# An antibody Fv against a bacterial monooxygenase

The starting design was an antibody Fv that sat across helices, strands and loops of an antibiotic biosynthesis monooxygenase from a Candidatus Acetothermia bacterium. All structures and verdicts on binding given here were computed rather than measured.

Target sequence: MYIVVSYWESLPGREEEFIKIGRKMGALMRRQPGVTLLETFKSGSKYVTVHGYKDEPTYRTLVQDPKGFFARAAGEHKIDEIARWLSSERGESLAYE

Starting design: VH: QVQLQESGAELVRPGASVKLSCKASGYKIANSDINWVKQRPGQGLEWIGNIIPYKGKINYNQKFKDKATLTVDKSSNTAYIQLSSPTSEDSAVYYCTRPGYFKNYWGQGTTLTVSA VL: DIQLTQSPALMSASPGEKVTMTCSASSSINDSYWYQQKPRSSPKPWIYLTNALQSGVPARFSGSGSGTSYSLTISSMEAEDAATYYCQQITSLPFTFGGGTKLELK

Structure prediction before any mutation:
């Protein structure tokens, strides 16, 4: 499983709108083929999304590709007007015993 | 459509303070970081610093902290870099840039020439 | 400060040749960012997040790497690919660029 942890902040006065759009996009993203995990929580001023994919190519296709699902949804909802992407951490999951 | 339009070429005398502008269109400049990058003729790229209006924060590369002053005017949707006491070493192209998840937007650059 | 060292500083390739250039960081970074610059033009964003192509970048370009070692590859050189390529890190302040690799058509 390929795991990504993404960090976001809403712009001042736009938090309710960001949460509403994030719930809509998250529901649709969870249904995309190869998405194994998608959960979001707030930590202080940051929104943290933990998302998992069957493999790295699936993540790249859905999230990084400018013609992919996330780019289209982010453009449609004009995410740049309500929130800022801060950073992402990425990697293959480590096996337990 | 996000665009960054920089001011025209400048010719200044040594020591004469100069202020270069970067006008944003297609978004509110207060909603994103603005970075400034220097490129001397025939040389590579140097990051000068950034201003983060929605956090009220400015970060300078230590090399430029006594040379450059970054500001934003939200009402005109414009970012500025002011260069104090210019010397020939400040002759360069100055770019403003705006980061994004999928694309970093770059202005066309402003050429600054500091005359002898 | 994180120093980025690009190698080679200058290289040539014939049409159809595979091209690989490298960007080495003095300490671990999260991702590399690549820019193409032609004479008298501003740098153009080319590759972001290590291996994601900017819109309009030909599929013959690719990026890879992790930790301190990153690369840009052209699977088959074309004349229009002759340019200077810069890598950048935005993991820690101050943000830094590599010194560039100038790619010439042979």
């Amino acid at each position: 499983m390929y795991i990504v942890v993404s960090y976001w902040e809403s712009l001042p006065g736009r938090e309710e709108e960001f949460i509403k759009i994030g719930r809509k996009m998250g529901a649709l993203m969870r249904r995309q083929p190869g998405v194994t995990l998608l959960e979001t929580f707030k930590s202080g001023s940051k929104y943290v999304t933990v998302h998992g994919y069957k493999d790295e190519p699936t993540y790249r296709t859905l999230v990084q590709d400018p013609k992919g699902f996330f780019a289209r949804a982010a453009g449609e909802h004009k995410i740049d007007e309500i929130a800022r992407w801060l950073s992402s951490e990425r990697g293959e999951s480590l096996a337990y015993e | 459509q996000v665009q960054l339009q920089e001011s025209g070429a400048e010719l200044v005398r040594p020591g004469a303070s100069v202020k270069l502008s970067c006008k944003a269109s297609g978004y509110k400049i207060a909603n994103s970081d603005i970075n400034w990058v220097k490129q001397r003729p025939g040389q590579g790229l140097e990051w000068i610093g950034n201003i983060i209006p929605y956090k009220g924060k400015i970060n300078y590369n230590q090399k430029f902290k006594d040379k450059a002053t970054l500001t934003v005017d939200k009402s005109s949707n414009t970012a500025y870099i002011q260069l104090s006491s210019p010397t020939s070493e400040d002759s360069a192209v100055y770019y403003c840039t705006r980061p994004g998840y999928f694309k970093n937007y770059w202005g066309q650059g402003t050429t600054l020439t500091v005359s002898a | 400060d994180i120093q980025l060292t690009q190698s080679p500083a200058l290289m040539s390739a014939s049409p159809g040749e595979k091209v690989t250039m490298t960007c080495s960081a003095s300490s671990s970074i999260n991702d590399s960012y690549w820019y193409q610059q032609k004479p008298r033009s501003s740098p153009k964003p080319w590759i972001y997040l290590t291996n994601a192509l900017q819109s309009g970048v030909p599929a013959r370009f690719s990026g890879s790497g992790s930790g301190t070692s990153y690369s840009l590859t052209i699977s088959s050189m074309e004349a229009e690919d002759a340019a200077t390529y810069y890598c950048q890190q935005i993991t820690s302040l101050p943000f830094t660029f590599g010194g560039g690799t100038k790619l010439e058509l042979k």

Binder residues are marked HC (heavy chain) or LC (light chain) and numbered sequentially along each chain; unmarked residues belong to the target.

In CDR-H3, HC Y101 and HC F102 lay against target F70, while HC R98 formed a salt bridge with D80. HC N31 and HC Y54 rested on L11, HC S32 hydrogen-bonded to R84, and HC K55 paired with E9. The light chain met R60, Q64, W85 and R90. Each variant was compared with the parent sequence, meaning the best design up to that point.

## 1. HC Y101T

Threonine replaced HC Y101, whose ring lay against target F70 and W85. Grafting this swap onto the parent sequence greatly loosened its predicted grip. The variant could not be placed reliably, though a small polar side chain probably could not cover the aromatic patch.

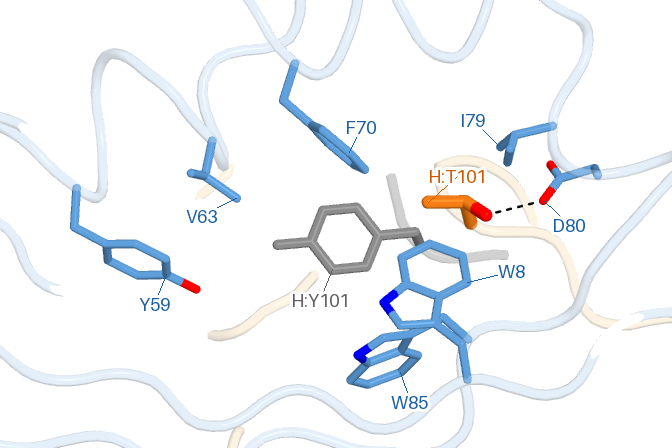
HC Y101T is shown with the old side chain gray, the new one orange, and target residues including V63, F70 and W85 blue. Here and below, any dashes link polar atoms that lie close in one sampled model; some don't hold up in repeat predictions, and the text doesn't count them.

## 2. HC Y101I

The same tyrosine, the neighbour of target F70 and W85, became isoleucine. The prediction called this worse. Isoleucine kept F70 and reached W8 but lost W85, while LC N51 gained a hydrogen bond to E56. Hydrophobicity alone apparently did not replace a flat ring.

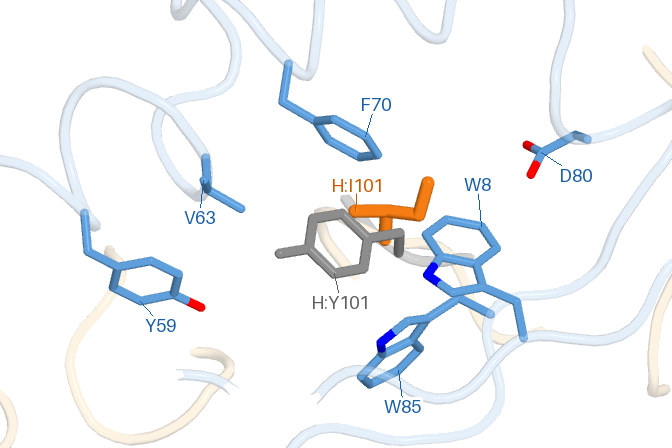
HC Y101I is shown near target W8, F70 and W85.

## 3. HC N31F

Phenylalanine replaced HC N31 in CDR-H1, which touched target L11 and made a backbone hydrogen bond to R84. The computed outcome for engagement was a large loss. No dependable pose emerged, but the ring may have been too bulky for the site.

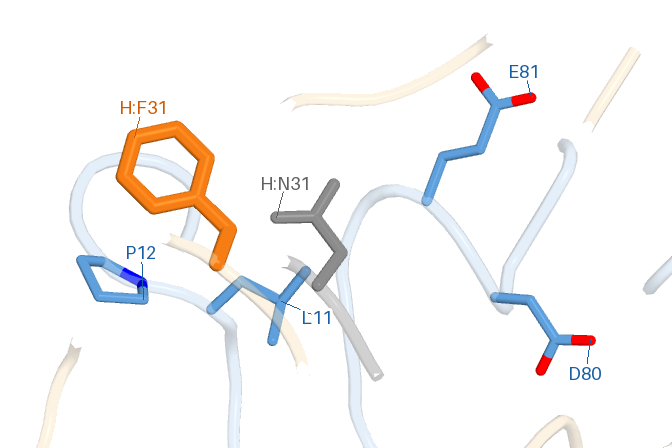
HC N31F is shown near target L11, P12, D80 and E81.

## 4. LC N51H

LC N51, resting on target R60 from CDR-L2, became histidine. This was predicted to be a wash, and asparagine stayed. Histidine kept the packing and added a hydrogen bond to R60, perhaps worth little more than the bonds to water it replaced.

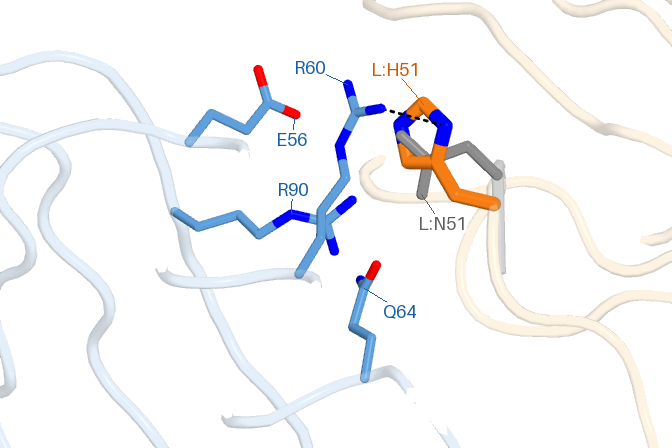
LC N51H is shown near target E56, R60, Q64 and R90.

## 5. HC F102Y

Tyrosine replaced HC F102, which nestled against target Q64, F70 and A71. The swap left the modelled grip about unchanged and was not kept. Tyrosine retained those neighbours, added V63 and P66, and hydrogen-bonded to the backbone of V63 and A71, while HC S32 lost its bond to R84. The cost of stripping water from the hydroxyl may have offset the gains.

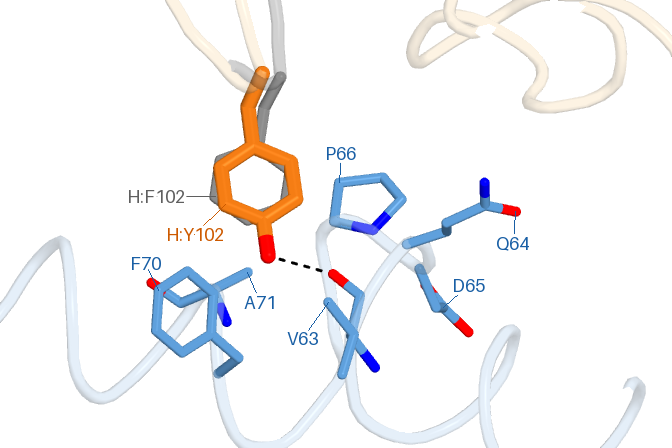
HC F102Y is shown near target V63, Q64, P66, F70 and A71.

## 6. HC N31Y

HC N31, with its contact to target L11 and backbone bond to R84, became tyrosine. The computed call was far worse. The binding geometry was uncertain, but a hydroxyl evidently did not make a large ring acceptable here.

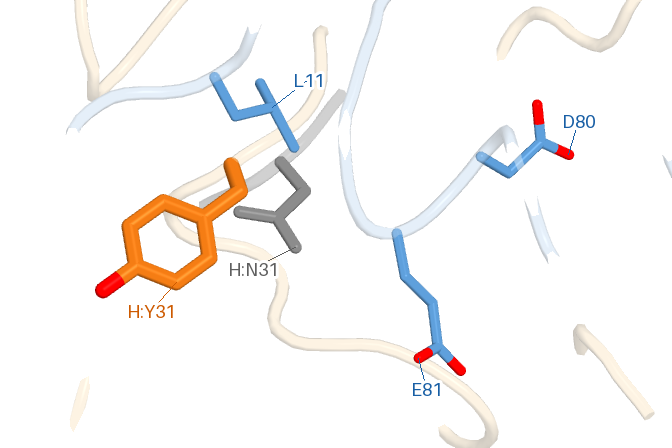
HC N31Y is laid onto the earlier design's pose, near target L11, D80 and E81.

## 7. HC G100T

Threonine replaced HC G100, a CDR-H3 residue with no lasting target contact. The outcome for predicted engagement was an improvement, and this variant became the parent sequence. Threonine settled against target D80. Elsewhere, HC D33 gained a salt bridge with R84 and HC Y54 a hydrogen bond to E9, while HC S32 lost its bond to R84. A branched side chain may have both filled a gap and stiffened the loop.

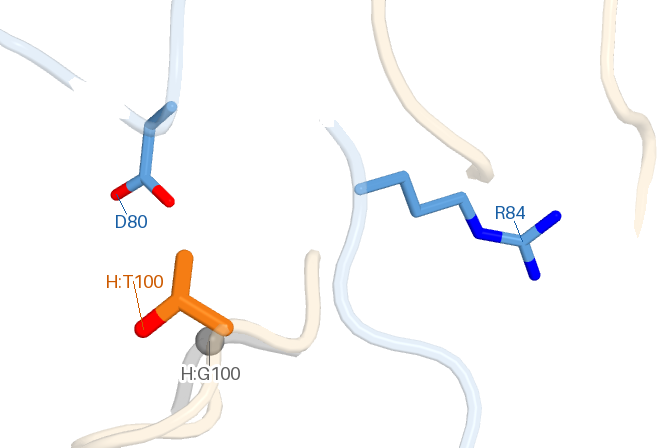
HC G100T is shown near target D80 and R84.

## 8. HC Y101F

HC Y101, still against target F70 and W85, became phenylalanine. This was predicted to be an improvement and was carried forward. The ring kept both partners and also met V63. Taken with the threonine and isoleucine variants, this suggested a hydrophobic site best served by an aromatic ring without a polar tip.

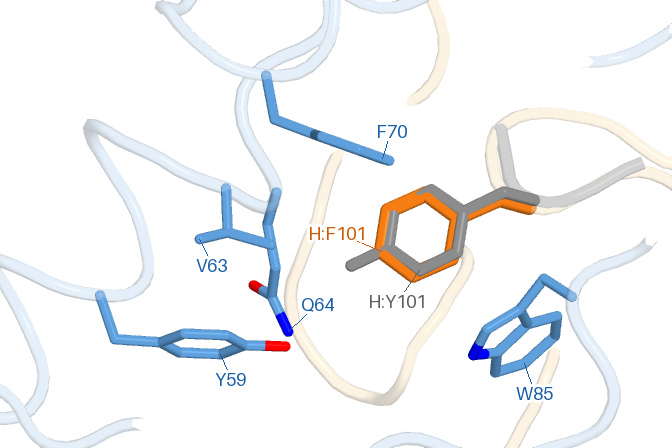
HC Y101F is shown near target V63, F70 and W85.

## 9. HC F102L

Leucine replaced HC F102, which now lay against target P66, F70 and A71. Grafting it in sharply loosened the predicted grip. Leucine held only A71, presumably because it lacked the reach and broad face shared by phenylalanine and tyrosine.

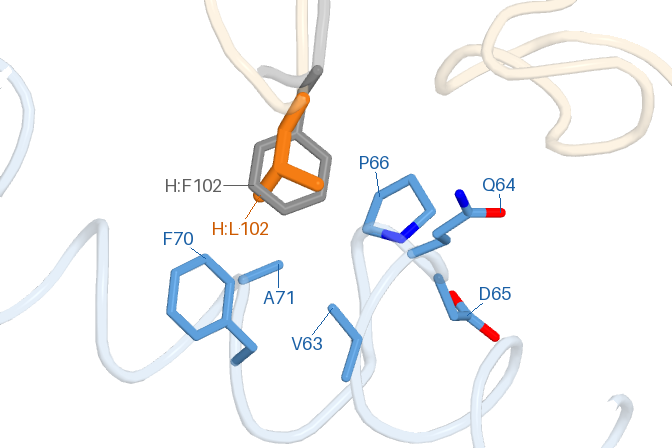
HC F102L is shown near target P66, F70 and A71.

## 10. LC L93H

LC L93 in CDR-L3, which made no consistent contact with the target, became histidine. The modelled call was no real difference, and leucine stayed. Histidine found no partner either, so the position probably lay outside the working interface.

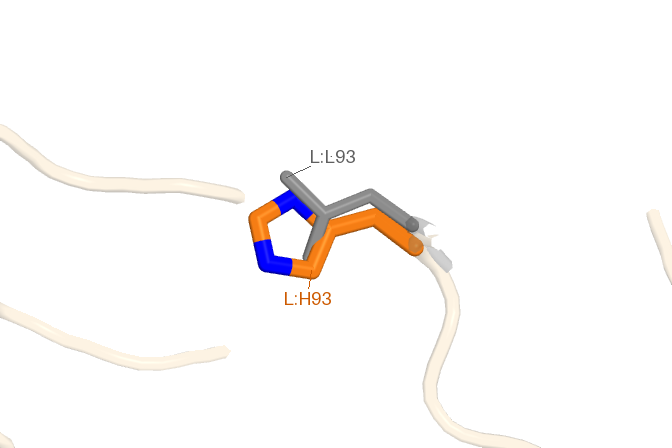
LC L93H is shown with no target residue near enough to draw.

## 11. LC Y33W

Tryptophan replaced LC Y33, which only grazed target W85 from CDR-L1. The computed outcome was a large loss of engagement. The new ring did lie against W85, but LC Y48 lost its hydrogen bond to the Q64 backbone, LC L49 lost its packing against Q64, and HC F102 traded P66 for A74. The extra bulk seemed to buy a local contact by displacing its neighbours.

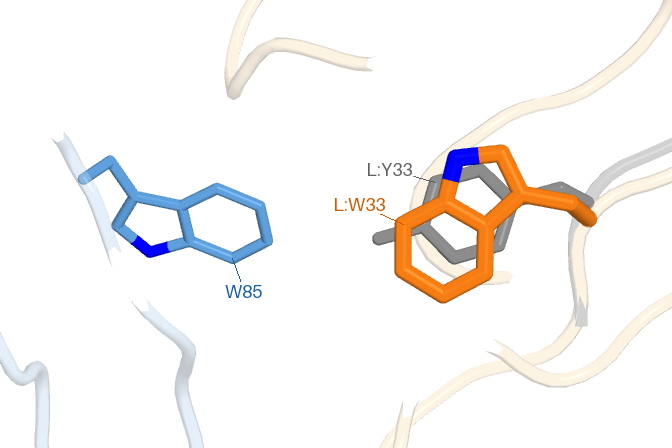
LC Y33W is shown beside target W85.

## 12. HC D33E

Glutamate replaced HC D33 in CDR-H1, which in the current parent sequence had no stable target contact. The swap was predicted to be an improvement and was kept. Glutamate formed a salt bridge with target R84, and HC T100 regained a contact with D80 that had lapsed. The extra methylene probably brought the carboxylate comfortably to an arginine that aspartate reached only in some models.

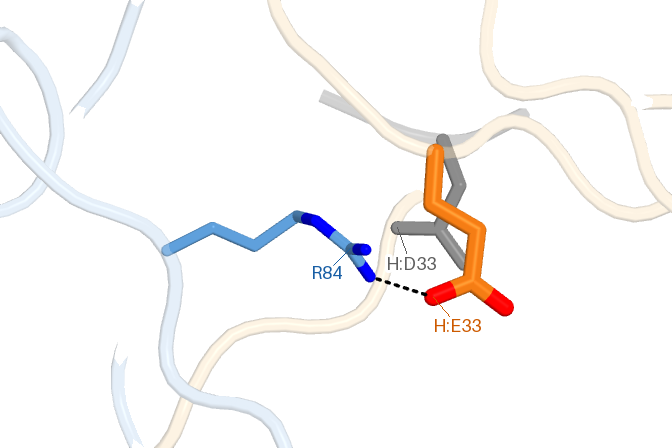
HC D33E is shown beside target R84.

## 13. LC I90V

LC I90 in CDR-L3, which brushed target W85, was shortened to valine. This left the predicted grip essentially unchanged and was not adopted. Valine made no regular contact, suggesting that the glancing touch had contributed little.

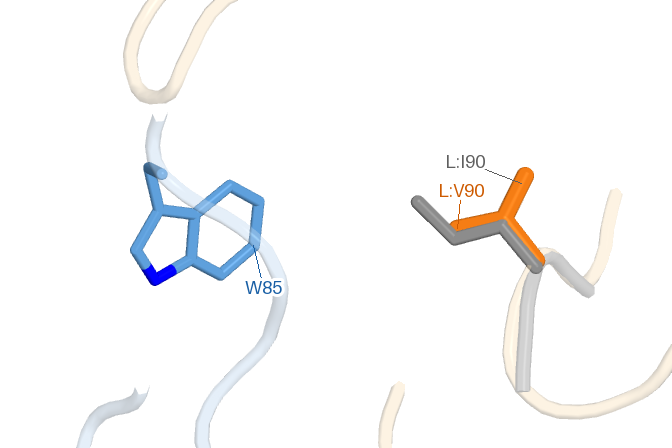
LC I90V is shown near target W85.

## 14. HC N31R

Arginine replaced HC N31, which still rested on target L11. The prediction called this far worse. Arginine kept L11 but brought its positive charge near target R14, and HC T100 came away from D80. Repulsion may have contributed, although the losses with uncharged rings pointed to size as the common problem.

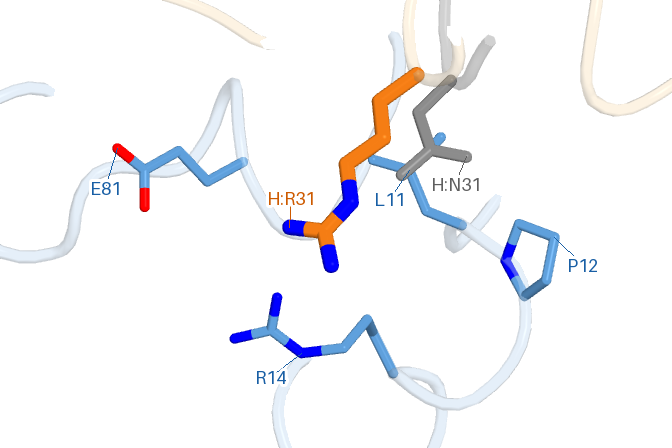
HC N31R is shown near target L11, P12, R14 and E81.

## 15. HC Y54F

Phenylalanine replaced HC Y54 in CDR-H2, which hydrogen-bonded to target E9 and R84 and lay against E9, L11 and P12. The outcome for modelled engagement was a loss. The ring still touched all these residues, but the hydrogen bonds vanished, as did that from LC N30 to the S88 backbone. This hydroxyl, unlike that of HC Y101, appeared to have useful polar partners.

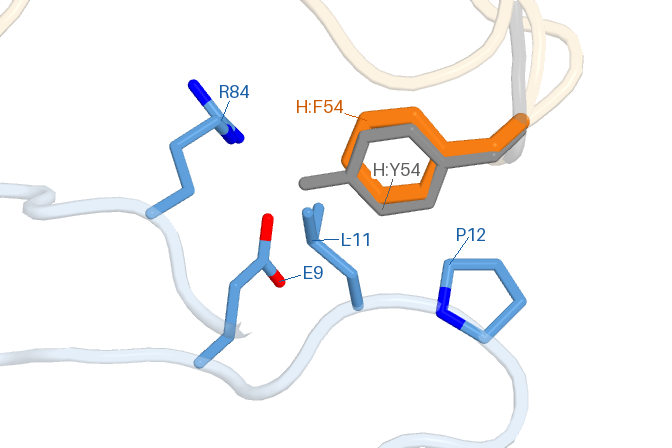
HC Y54F is shown near target E9, L11, P12 and R84.

## 16. HC F102L

Leucine again replaced HC F102 against target P66, F70 and A71, now in a parent sequence carrying HC E33. It was predicted to be a severe setback. Only the A71 contact survived at this position, and LC N30 lost its bond to the S88 backbone. The added salt bridge apparently could not compensate for the missing ring.

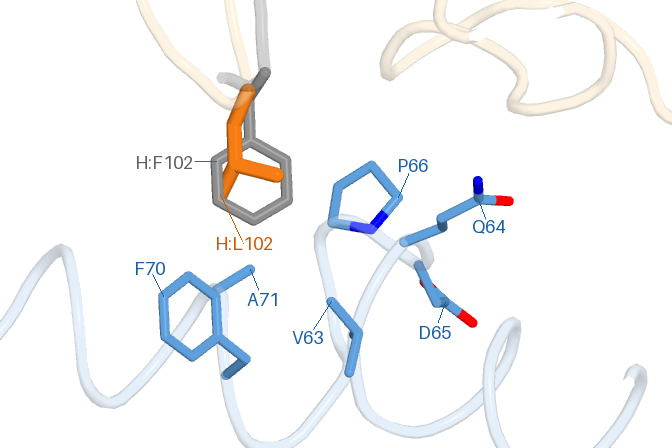
HC F102L is shown among target V63, Q64, P66, F70 and A71.

## 17. LC L49W

LC L49 in CDR-L2, which lay against target Q64 and W85 and made backbone hydrogen bonds to Q64 and R90, became tryptophan. Grafting this in greatly weakened the computed grip. Tryptophan kept only the packing against Q64, and LC N51 switched its hydrogen bond from E56 to R60. The indole was probably too large for the space leucine occupied.

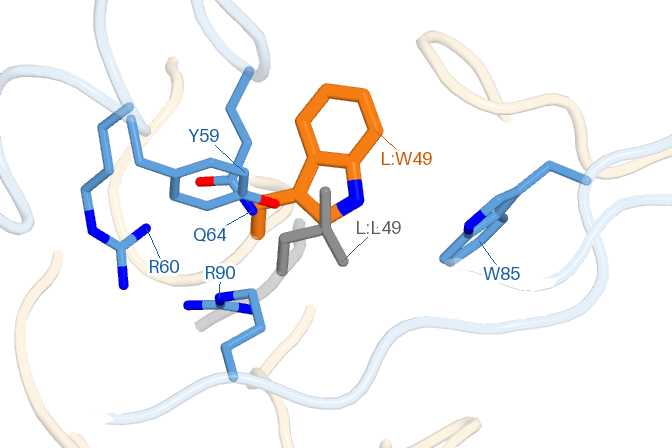
LC L49W is shown near target R60, Q64, W85 and R90.

## The final design and what the target wants

The best design carried HC G100T, HC Y101F and HC D33E. It was predicted to bind far better than the start, with a confidently modelled interface.

Final design: VH: QVQLQESGAELVRPGASVKLSCKASGYKIANSEINWVKQRPGQGLEWIGNIIPYKGKINYNQKFKDKATLTVDKSSNTAYIQLSSPTSEDSAVYYCTRPTFFKNYWGQGTTLTVSA VL: DIQLTQSPALMSASPGEKVTMTCSASSSINDSYWYQQKPRSSPKPWIYLTNALQSGVPARFSGSGSGTSYSLTISSMEAEDAATYYCQQITSLPFTFGGGTKLELK

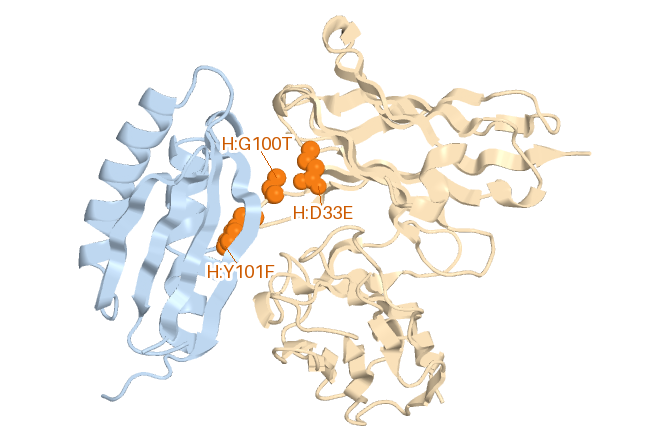
The whole final complex is shown with the target pale blue, the binder pale orange and the side chains changed from the start as orange spheres.

The predictions favored an aromatic core around target F70. Phenylalanine served best at HC 101, where it also met V63 and W85, while either phenylalanine or tyrosine suited HC 102. Beside this core they favored well-placed polar groups: threonine at HC 100 against D80, glutamate at HC 33 reaching R84, and tyrosine at HC 54 bonding to E9 and R84. On the light chain, leucine at LC 49 fitted against Q64 and W85, whereas the swaps at LC 51, LC 90 and LC 93 mattered little.

The predictions disfavored non-aromatic replacements at HC 101 and HC 102, loss of the HC Y54 hydroxyl, large side chains in place of HC N31, and tryptophan at LC 33 or LC 49.